# Side chains at the interface of a minibinder and a YwqK family antitoxin

The target was a toxin-antitoxin system YwqK family antitoxin from Mucilaginibacter, or possibly one domain of it: MRKILLLICLFPLFTHAQKLPDFGLDKIHIVNDNQNIQAEIIPVNSDPDLYNDRFYFWYSSNRIHSTQGGYSGRLLNGNYKEFYPSKALKEEGYFKEGLKDGIWKTWNEDGNLAQQYTWKKGLLSGKFIICDGKGYIKQSGKYKNGVLSVRDSVSLWQKLEFLKKKKAVNQNTKS

The starting design was a minibinder of 64 residues: MVYRVPLPVEKDGTRVEFEIVVPEGVRDPESLVAYAKPLHAGGMLDEDQYEALLRYAEAKRRRQ

The predicted pose of the binder on its target:
């Protein structure tokens, strides 16, 4: 329980006055009815080259914006975390000069992995995983320069599950 | 080398022409949907834009 705090319990309007932590110079925290986001805006040393086919993420007017081919505010740069209203982790990853970079993961509210994608300079590049509602891999493959280049089959996952058998016997349950 | 995909969207009864630029090689309906799905999941396309893209891809598929 943490919903209704100290001073706020006496006056409904005070619940909205709960002090947000002072933002560090390089961090933002956006909290509203539908969002709970912690992101870094570490200064970029120089204006990056623009790619017209990539989506840039930037901060302005207490909002995170996503625009293709450019930006007009402070680029997100560093770690990113988004939470469900329940405070469970929803999404996590890294921005490099406004572009998604590295491994990006999303989770269901119950904590099971939902999706994982690999990005390089804002372009899908590398492995991806899509899970069912229980965190088991439903589909996987690879992107190269934004194009789906490999799609793993169900029999490949059955084969990999077989190889994992030497580690955990209970992993033989059907899914 | 870019390919522009028109995404006509209706917002509150108004038609809005949206456009997405896709990488070279993302042209056939299946590749386009595979490209757009993670963009939508990551919030780079909203629901209306994604639905318009699905309609575009389906229309291309039917022209076979």
């Amino acid at each position: 329980m943490r919903k209704i705090l100290l001073l706020i319990c006496l006056f409904p309007l005070f619940t909205h006055a709960q002090k947000l932590p002072d933002f560090g110079l390089d961090k933002i925290h956006i909290v509203n009815d539908n969002q709970n986001i912690q992101a870094e805006i570490i200064p970029v040393n120089s204006d990056p080259d623009l790619y017209n086919d990539r989506f840039y993420f930037w901060y302005s007017s207490n909002r995170i914006h996503s625009t293709q081919g450019g930006y007009s505010g402070r680029l997100l740069n560093g770690n990113y975390k988004e939470f469900y209203p329940s405070k469970a982790l929803k999404e996590e990853g890294y921005f490099k000069e406004g572009l998604k970079d590295g491994i990006w993961k999303t989770w269901n509210e119950d904590g099971n992995l939902a999706q994982q994608y690999t990005w390089k300079k804002g372009l899908l590049s590398g492995k991806f995983i899509i899970c069912d509602g229980k965190g088991y891999i439903k589909q996987s493959g690879k992107y190269k320069n934004g194009v789906l280049s490999v799609r793993d089959s169900v029999s490949l996952w059955q084969k990999l599950e077989f190889l994992k058998k030497k580690k955990a016997v209970n992993q033989n349950t059907k899914s | 080398m870019v390919y522009r995909v028109p995404l006509p969207v209706e917002k509150d009864g108004t038609r809005v022409e949206f456009e997405i630029v896709v990488p070279e090689g993302v042209r056939d309906p299946e590749s386009l949907v595979a490209y757009a799905k993670p963009l939508h999941a990551g919030g780079m396309l909203d629901e209306d834009q994604y639905e318009a893209l699905l309609r575009y891809a389906e229309a291309k598929r039917r022209r076979q």

The site combined target strands bearing aromatic residues (F55, F57, Y117, W119 and Y143) with nearby loops. The binder met it with its first helix, the following loop and its second strand. All structures and outcomes here were computed, so they are predictions that no measurement has verified.

Each step made one or more replacements in the parent sequence, meaning the best design up to that point.

## The first helix and its surroundings

Step 1 made Y35->V in the binder's first helix, where the tyrosine lay against target G146. Predicted affinity fell, and the variant could not be placed on the target with confidence. Glycine leaves the backbone exposed, and a broad ring probably covered that surface better than a short, branched valine.

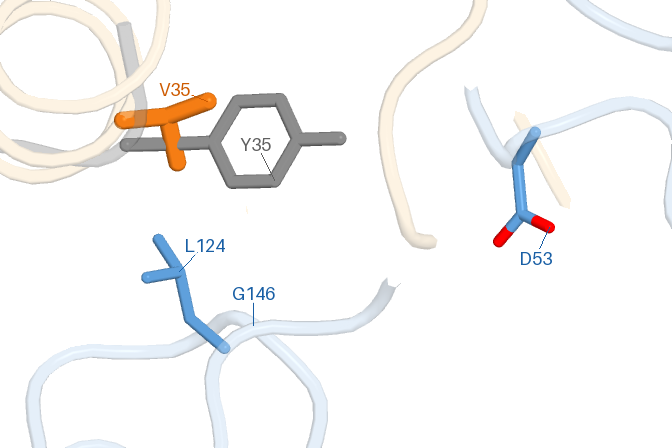
Y35->V laid onto the parent's pose near target D53, L124 and G146, with the old side chain gray, the new one orange and target residues blue. These views use one predicted model apiece and draw its polar contacts as dashes; the text counts only contacts that most of the models share.

Step 2 combined V2->T/Y35->Q/M44->S. Binder V2 grazed target N52, Y35 covered target G146, and M44 nestled among target F55, F57, K100 and W119. The modelled interface deteriorated, leaving no reliable pose. Serine was probably too short and polar for the methionine's largely aromatic pocket, although its effect could not be separated from the others.

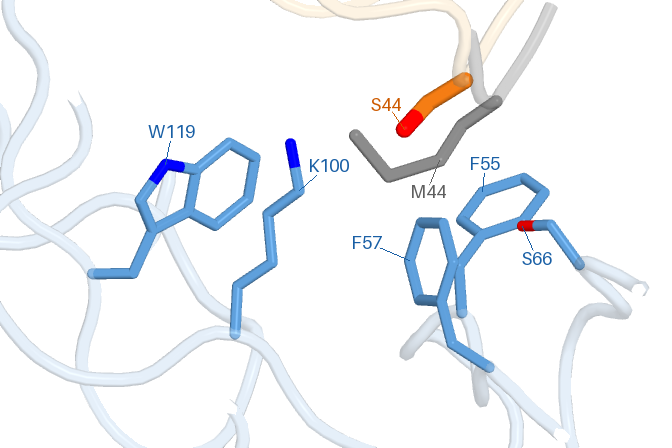
M44->S superimposed on the parent's pose, with target F55, F57, K100 and W119.

In step 3, V26->G/P38->Y/M44->R replaced a loop valine that brushed target G146 and V147, a proline resting on target Y117 and L124, and the same pocket methionine. Predicted affinity decreased, and the binder's position became uncertain. Crowding by tyrosine, burial of arginine's charge or a looser loop could each have contributed.

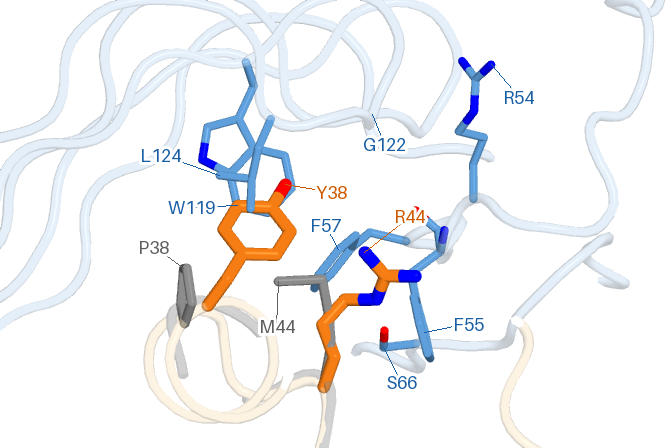
M44->R and P38->Y laid onto the parent's pose, near target F55, F57, W119 and L124.

Step 4 tried A34->V/Y35->I/G42->D. Binder A34 touched target L148 and made a backbone hydrogen bond to target Y143, Y35 met target G146, and G42 skimmed target F57 and K100. Predicted affinity fell, with no convincing complex. All three new residues are mediocre helix formers, so the helix may have suffered along with its fit.

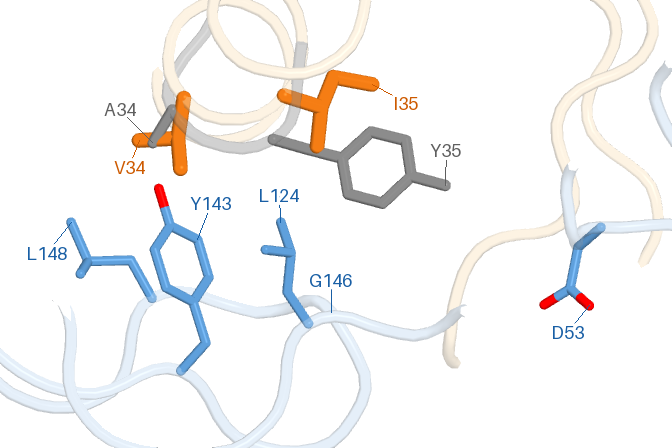
Y35->I and A34->V on the parent's pose, beside target Y143, G146 and L148.

## The strands and the middle of the helix

Step 5 made I20->H in the second strand, where isoleucine lightly contacted target F55 and Q68. The modelled interface deteriorated, so the starting design remained the parent sequence. No dependable pose emerged, but a polar ring may have been a poor neighbor for the target's phenylalanine.

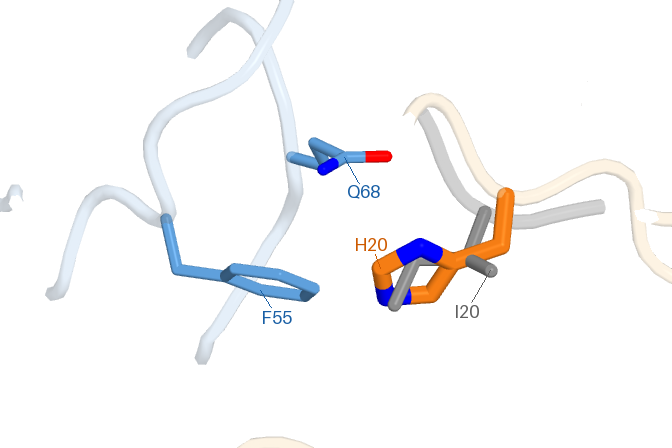
I20->H laid onto the parent's pose, with target F55 and Q68.

Step 6 tested V2->T alone, at the first-strand position that grazed target N52. Predicted affinity rose, and the replacement was carried forward. Threonine formed a hydrogen bond to target N52 and packed against D53. It adds a hydroxyl to a valine-like shape, which probably suited this polar loop. In step 2, its companions had evidently masked the benefit.

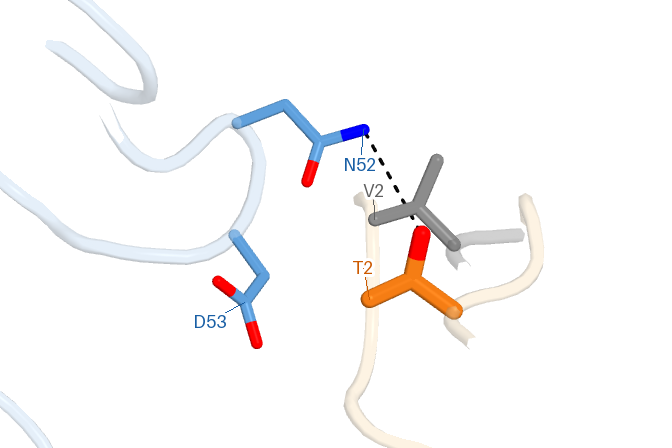
V2->T beside target N52 and D53.

Step 7 introduced L39->F, changing a helix leucine that lay against target F55 and W119. Predicted affinity fell sharply, and no trustworthy placement was found. Aromatic neighbors do not guarantee room for another ring, and phenylalanine was probably too bulky and rigid here.

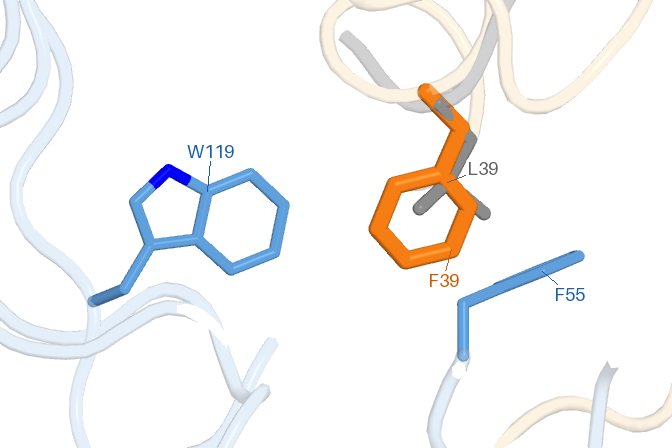
L39->F with target F55 and W119.

Step 8 repeated I20->H, again removing the isoleucine near target F55 and Q68, now in a binder carrying T2. Predicted affinity decreased once more, without a settled pose. The cost of histidine thus held in both backgrounds.

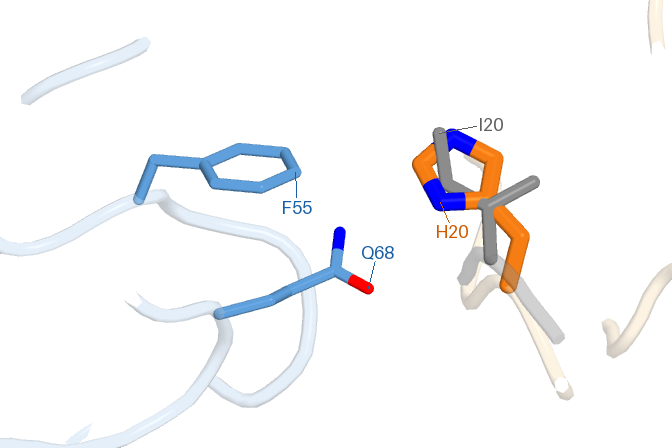
I20->H superimposed on the parent's pose, next to target F55 and Q68.

Step 9 made P38->E, removing the proline from target Y117 and L124. The modelled interface deteriorated. The binder adopted a different pose, with its glutamate against target F14, outside the original site. That site seemed to prefer a compact, nonpolar residue at binder position 38, consistent also with the tyrosine variant of step 3.

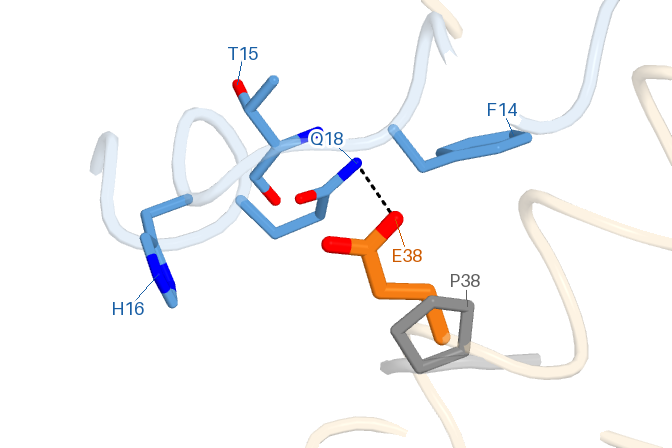
P38->E with the old binder laid onto the new pose, near target F14, T15, H16 and Q18.

## The second strand and the end of the helix

Step 10 combined V21->H/P23->I/E24->V. Binder V21 packed against target N52, D53 and Q68, with a backbone hydrogen bond to Q68. Binder P23 had glancing contacts with target D53, L123, N145 and G146, as did binder E24 with target V147. Predicted affinity decreased greatly, and the pose was unresolved. Histidine may have fitted poorly, or the strand may have needed proline's rigidity.

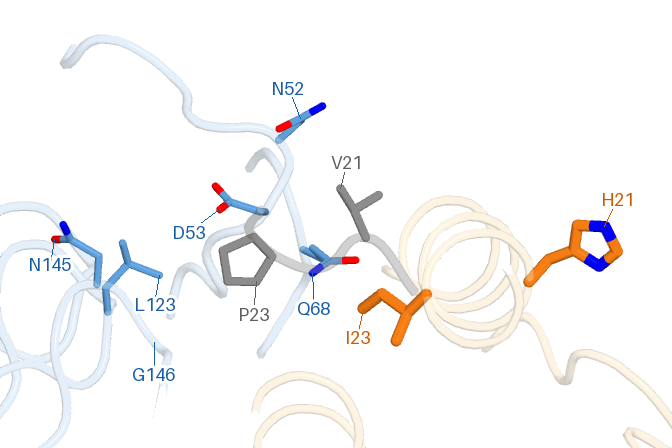
V21->H and P23->I on the parent's pose, among target N52, D53, Q68, L123 and N145.

Step 11 changed only that valine beside target N52, D53 and Q68, through V21->I. Predicted affinity increased greatly, and this variant became the parent sequence. Isoleucine kept the backbone hydrogen bond to target Q68 and packed on N52 and D53, though no longer on Q68. Its extra carbon may have filled space better, but the contacts did not explain so large a gain.

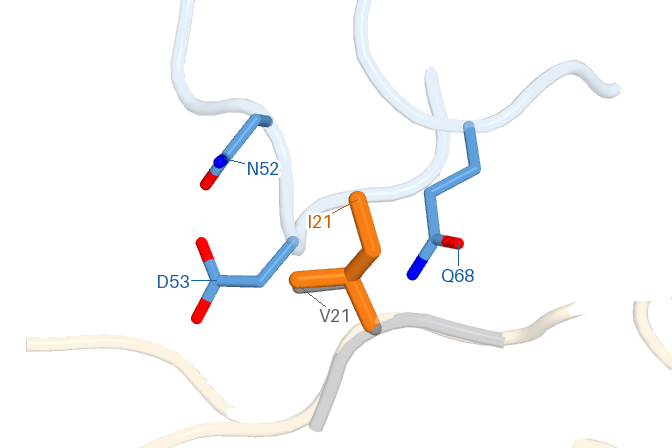
V21->I with target N52, D53 and Q68.

Step 12 made P23->K/G42->S/M44->L. The proline brushed target D53, L123 and N145, the glycine brushed target K100, and the methionine occupied its pocket of target F55, F57, K100 and W119. The modelled interface deteriorated severely, and the binder had no clear placement. Every variant lacking M44 had fared worse, suggesting a need for its long, flexible chain, though each also carried other replacements.

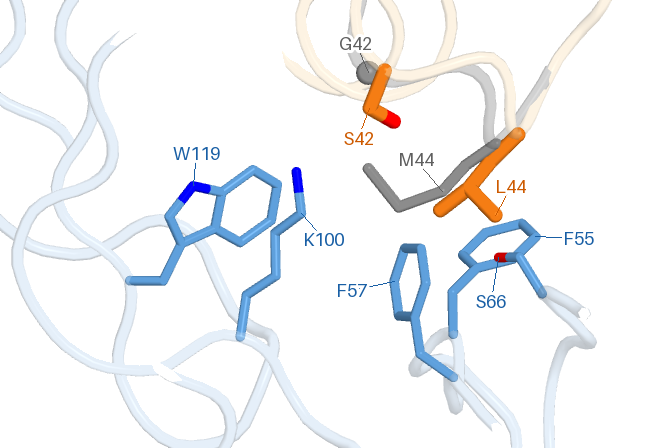
M44->L and G42->S laid onto the parent's pose, with target F55, F57, K100 and W119.

Step 13 added a single methyl group, G42->A, where the helix end just reached target K100. Predicted affinity fell steeply. Alanine made the same faint contact, so the contacts offered no explanation. Glycine often ends a helix with backbone angles unfavorable to other residues, and here it may have helped position the loop bearing binder M44.

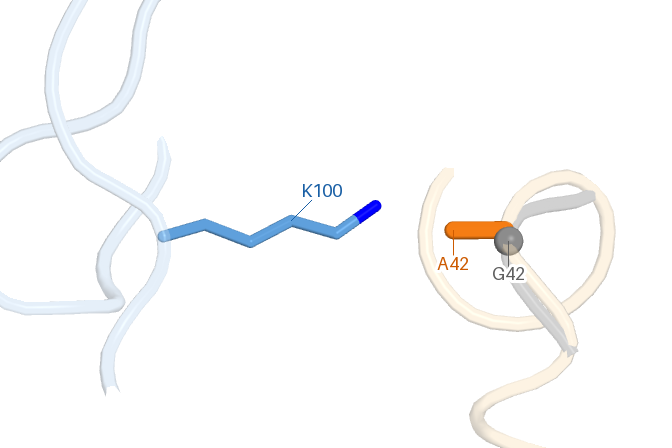
G42->A beside target K100.

## Across the strand and the helix face

Step 14 tried I20->V/I21->V/Y35->L. Binder I20 skimmed target F55 and Q68, I21 lay on target N52 and D53 while bonding to Q68, and Y35 covered target G146. A large decrease in predicted affinity followed. The binder moved elsewhere, with V20 on target L25, L35 on target F23, and a hydrogen bond between the backbones of V21 and target G24. Undoing step 11 probably contributed, perhaps compounded by losing the tyrosine ring.

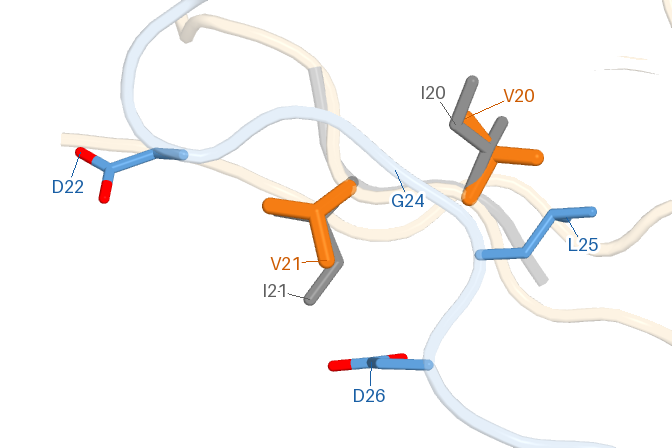
I21->V and I20->V with the old binder laid onto the new pose, near target D22, G24, L25 and D26.

Step 15 made I20->L/S31->Q/K37->Y. The isoleucine had only marginal contact with target F55 and Q68, and neither helix residue touched the target consistently. The modelled interface improved, and all three replacements entered the parent sequence. Binder L20 packed against target F55, and Q31 lay on target L148 while hydrogen-bonding to its backbone. Binder Y37 formed a hydrogen bond to target Q115 and rested on I130, while binder I21 regained its packing on target Q68. The new side chains probably widened the interface, although none could be credited individually.

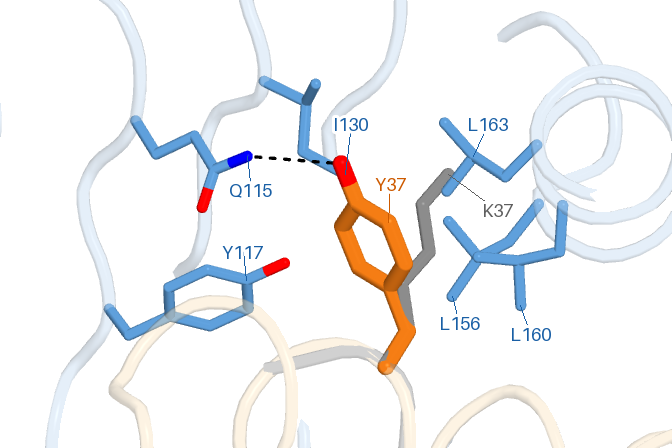
K37->Y with the old binder laid onto the new pose, near target Q115, Y117 and I130.

Step 16 combined A34->L/G42->P/E51->K. The alanine met target Y143 and L148, the glycine grazed target K100, and the glutamate, in the second helix, had no lasting target contact. Predicted affinity fell markedly. Binder L34 kept alanine's contacts and reached target W157, while P42 and K51 made no steady ones. Hydrogen bonds appeared from binder T2 to target N52 and from the binder's G43 backbone to target S66. However, binder Q31 and L39 lost their packing on target L148 and F55, respectively, and Y37 lost its bond to target Q115. Proline or the larger leucine may have shifted the helix, at a cost the new contacts did not repay.

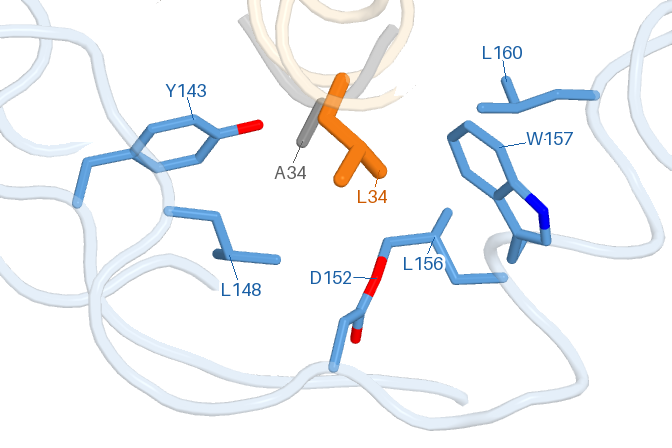
A34->L with target Y143, L148 and W157.

## The whole interface

The best design came from step 15 and carried V2->T/I20->L/V21->I/S31->Q/K37->Y. Its interface was modelled with confidence, and its predicted affinity was far above that of the start.

Its sequence was: MTYRVPLPVEKDGTRVEFELIVPEGVRDPEQLVAYAYPLHAGGMLDEDQYEALLRYAEAKRRRQ

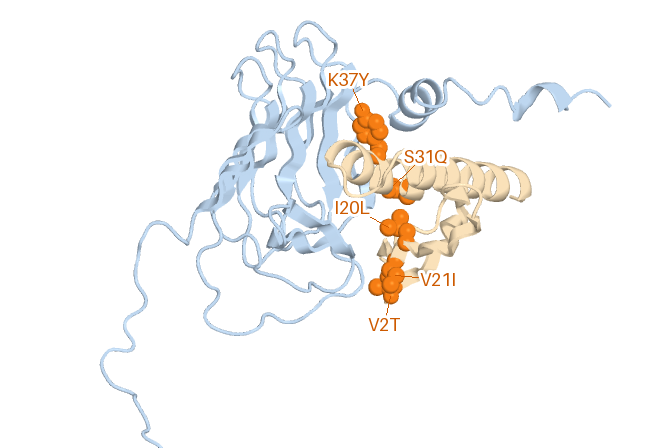
The final complex, with the target pale blue, the binder pale orange and side chains that differ from the start as orange spheres.

The predictions favored a closely fitted, largely nonpolar core. This meant a small A34 by target Y143 and L148, an aromatic Y35 over target G146, a compact P38 on target Y117 and L124, an aliphatic L39 against target F55 and W119, and a flexible M44 among target F55, F57 and W119. The evidence for binder A34 and M44 came only from combined replacements.

On the strands, they favored isoleucine at binder position 21, with its backbone bonded to target Q68, an aliphatic residue at 20 beside target F55, and threonine at 2, which ended up against target D53 without its earlier hydrogen bond. At the rim, binder Q31 and Y37, each able both to pack and to hydrogen-bond, were favored as a group with L20.

The predictions argued against histidine at binder position 20, valine at 35, glutamate at 38 and phenylalanine at 39. They also favored keeping glycine at 42, where even alanine was costly despite scarcely meeting the target.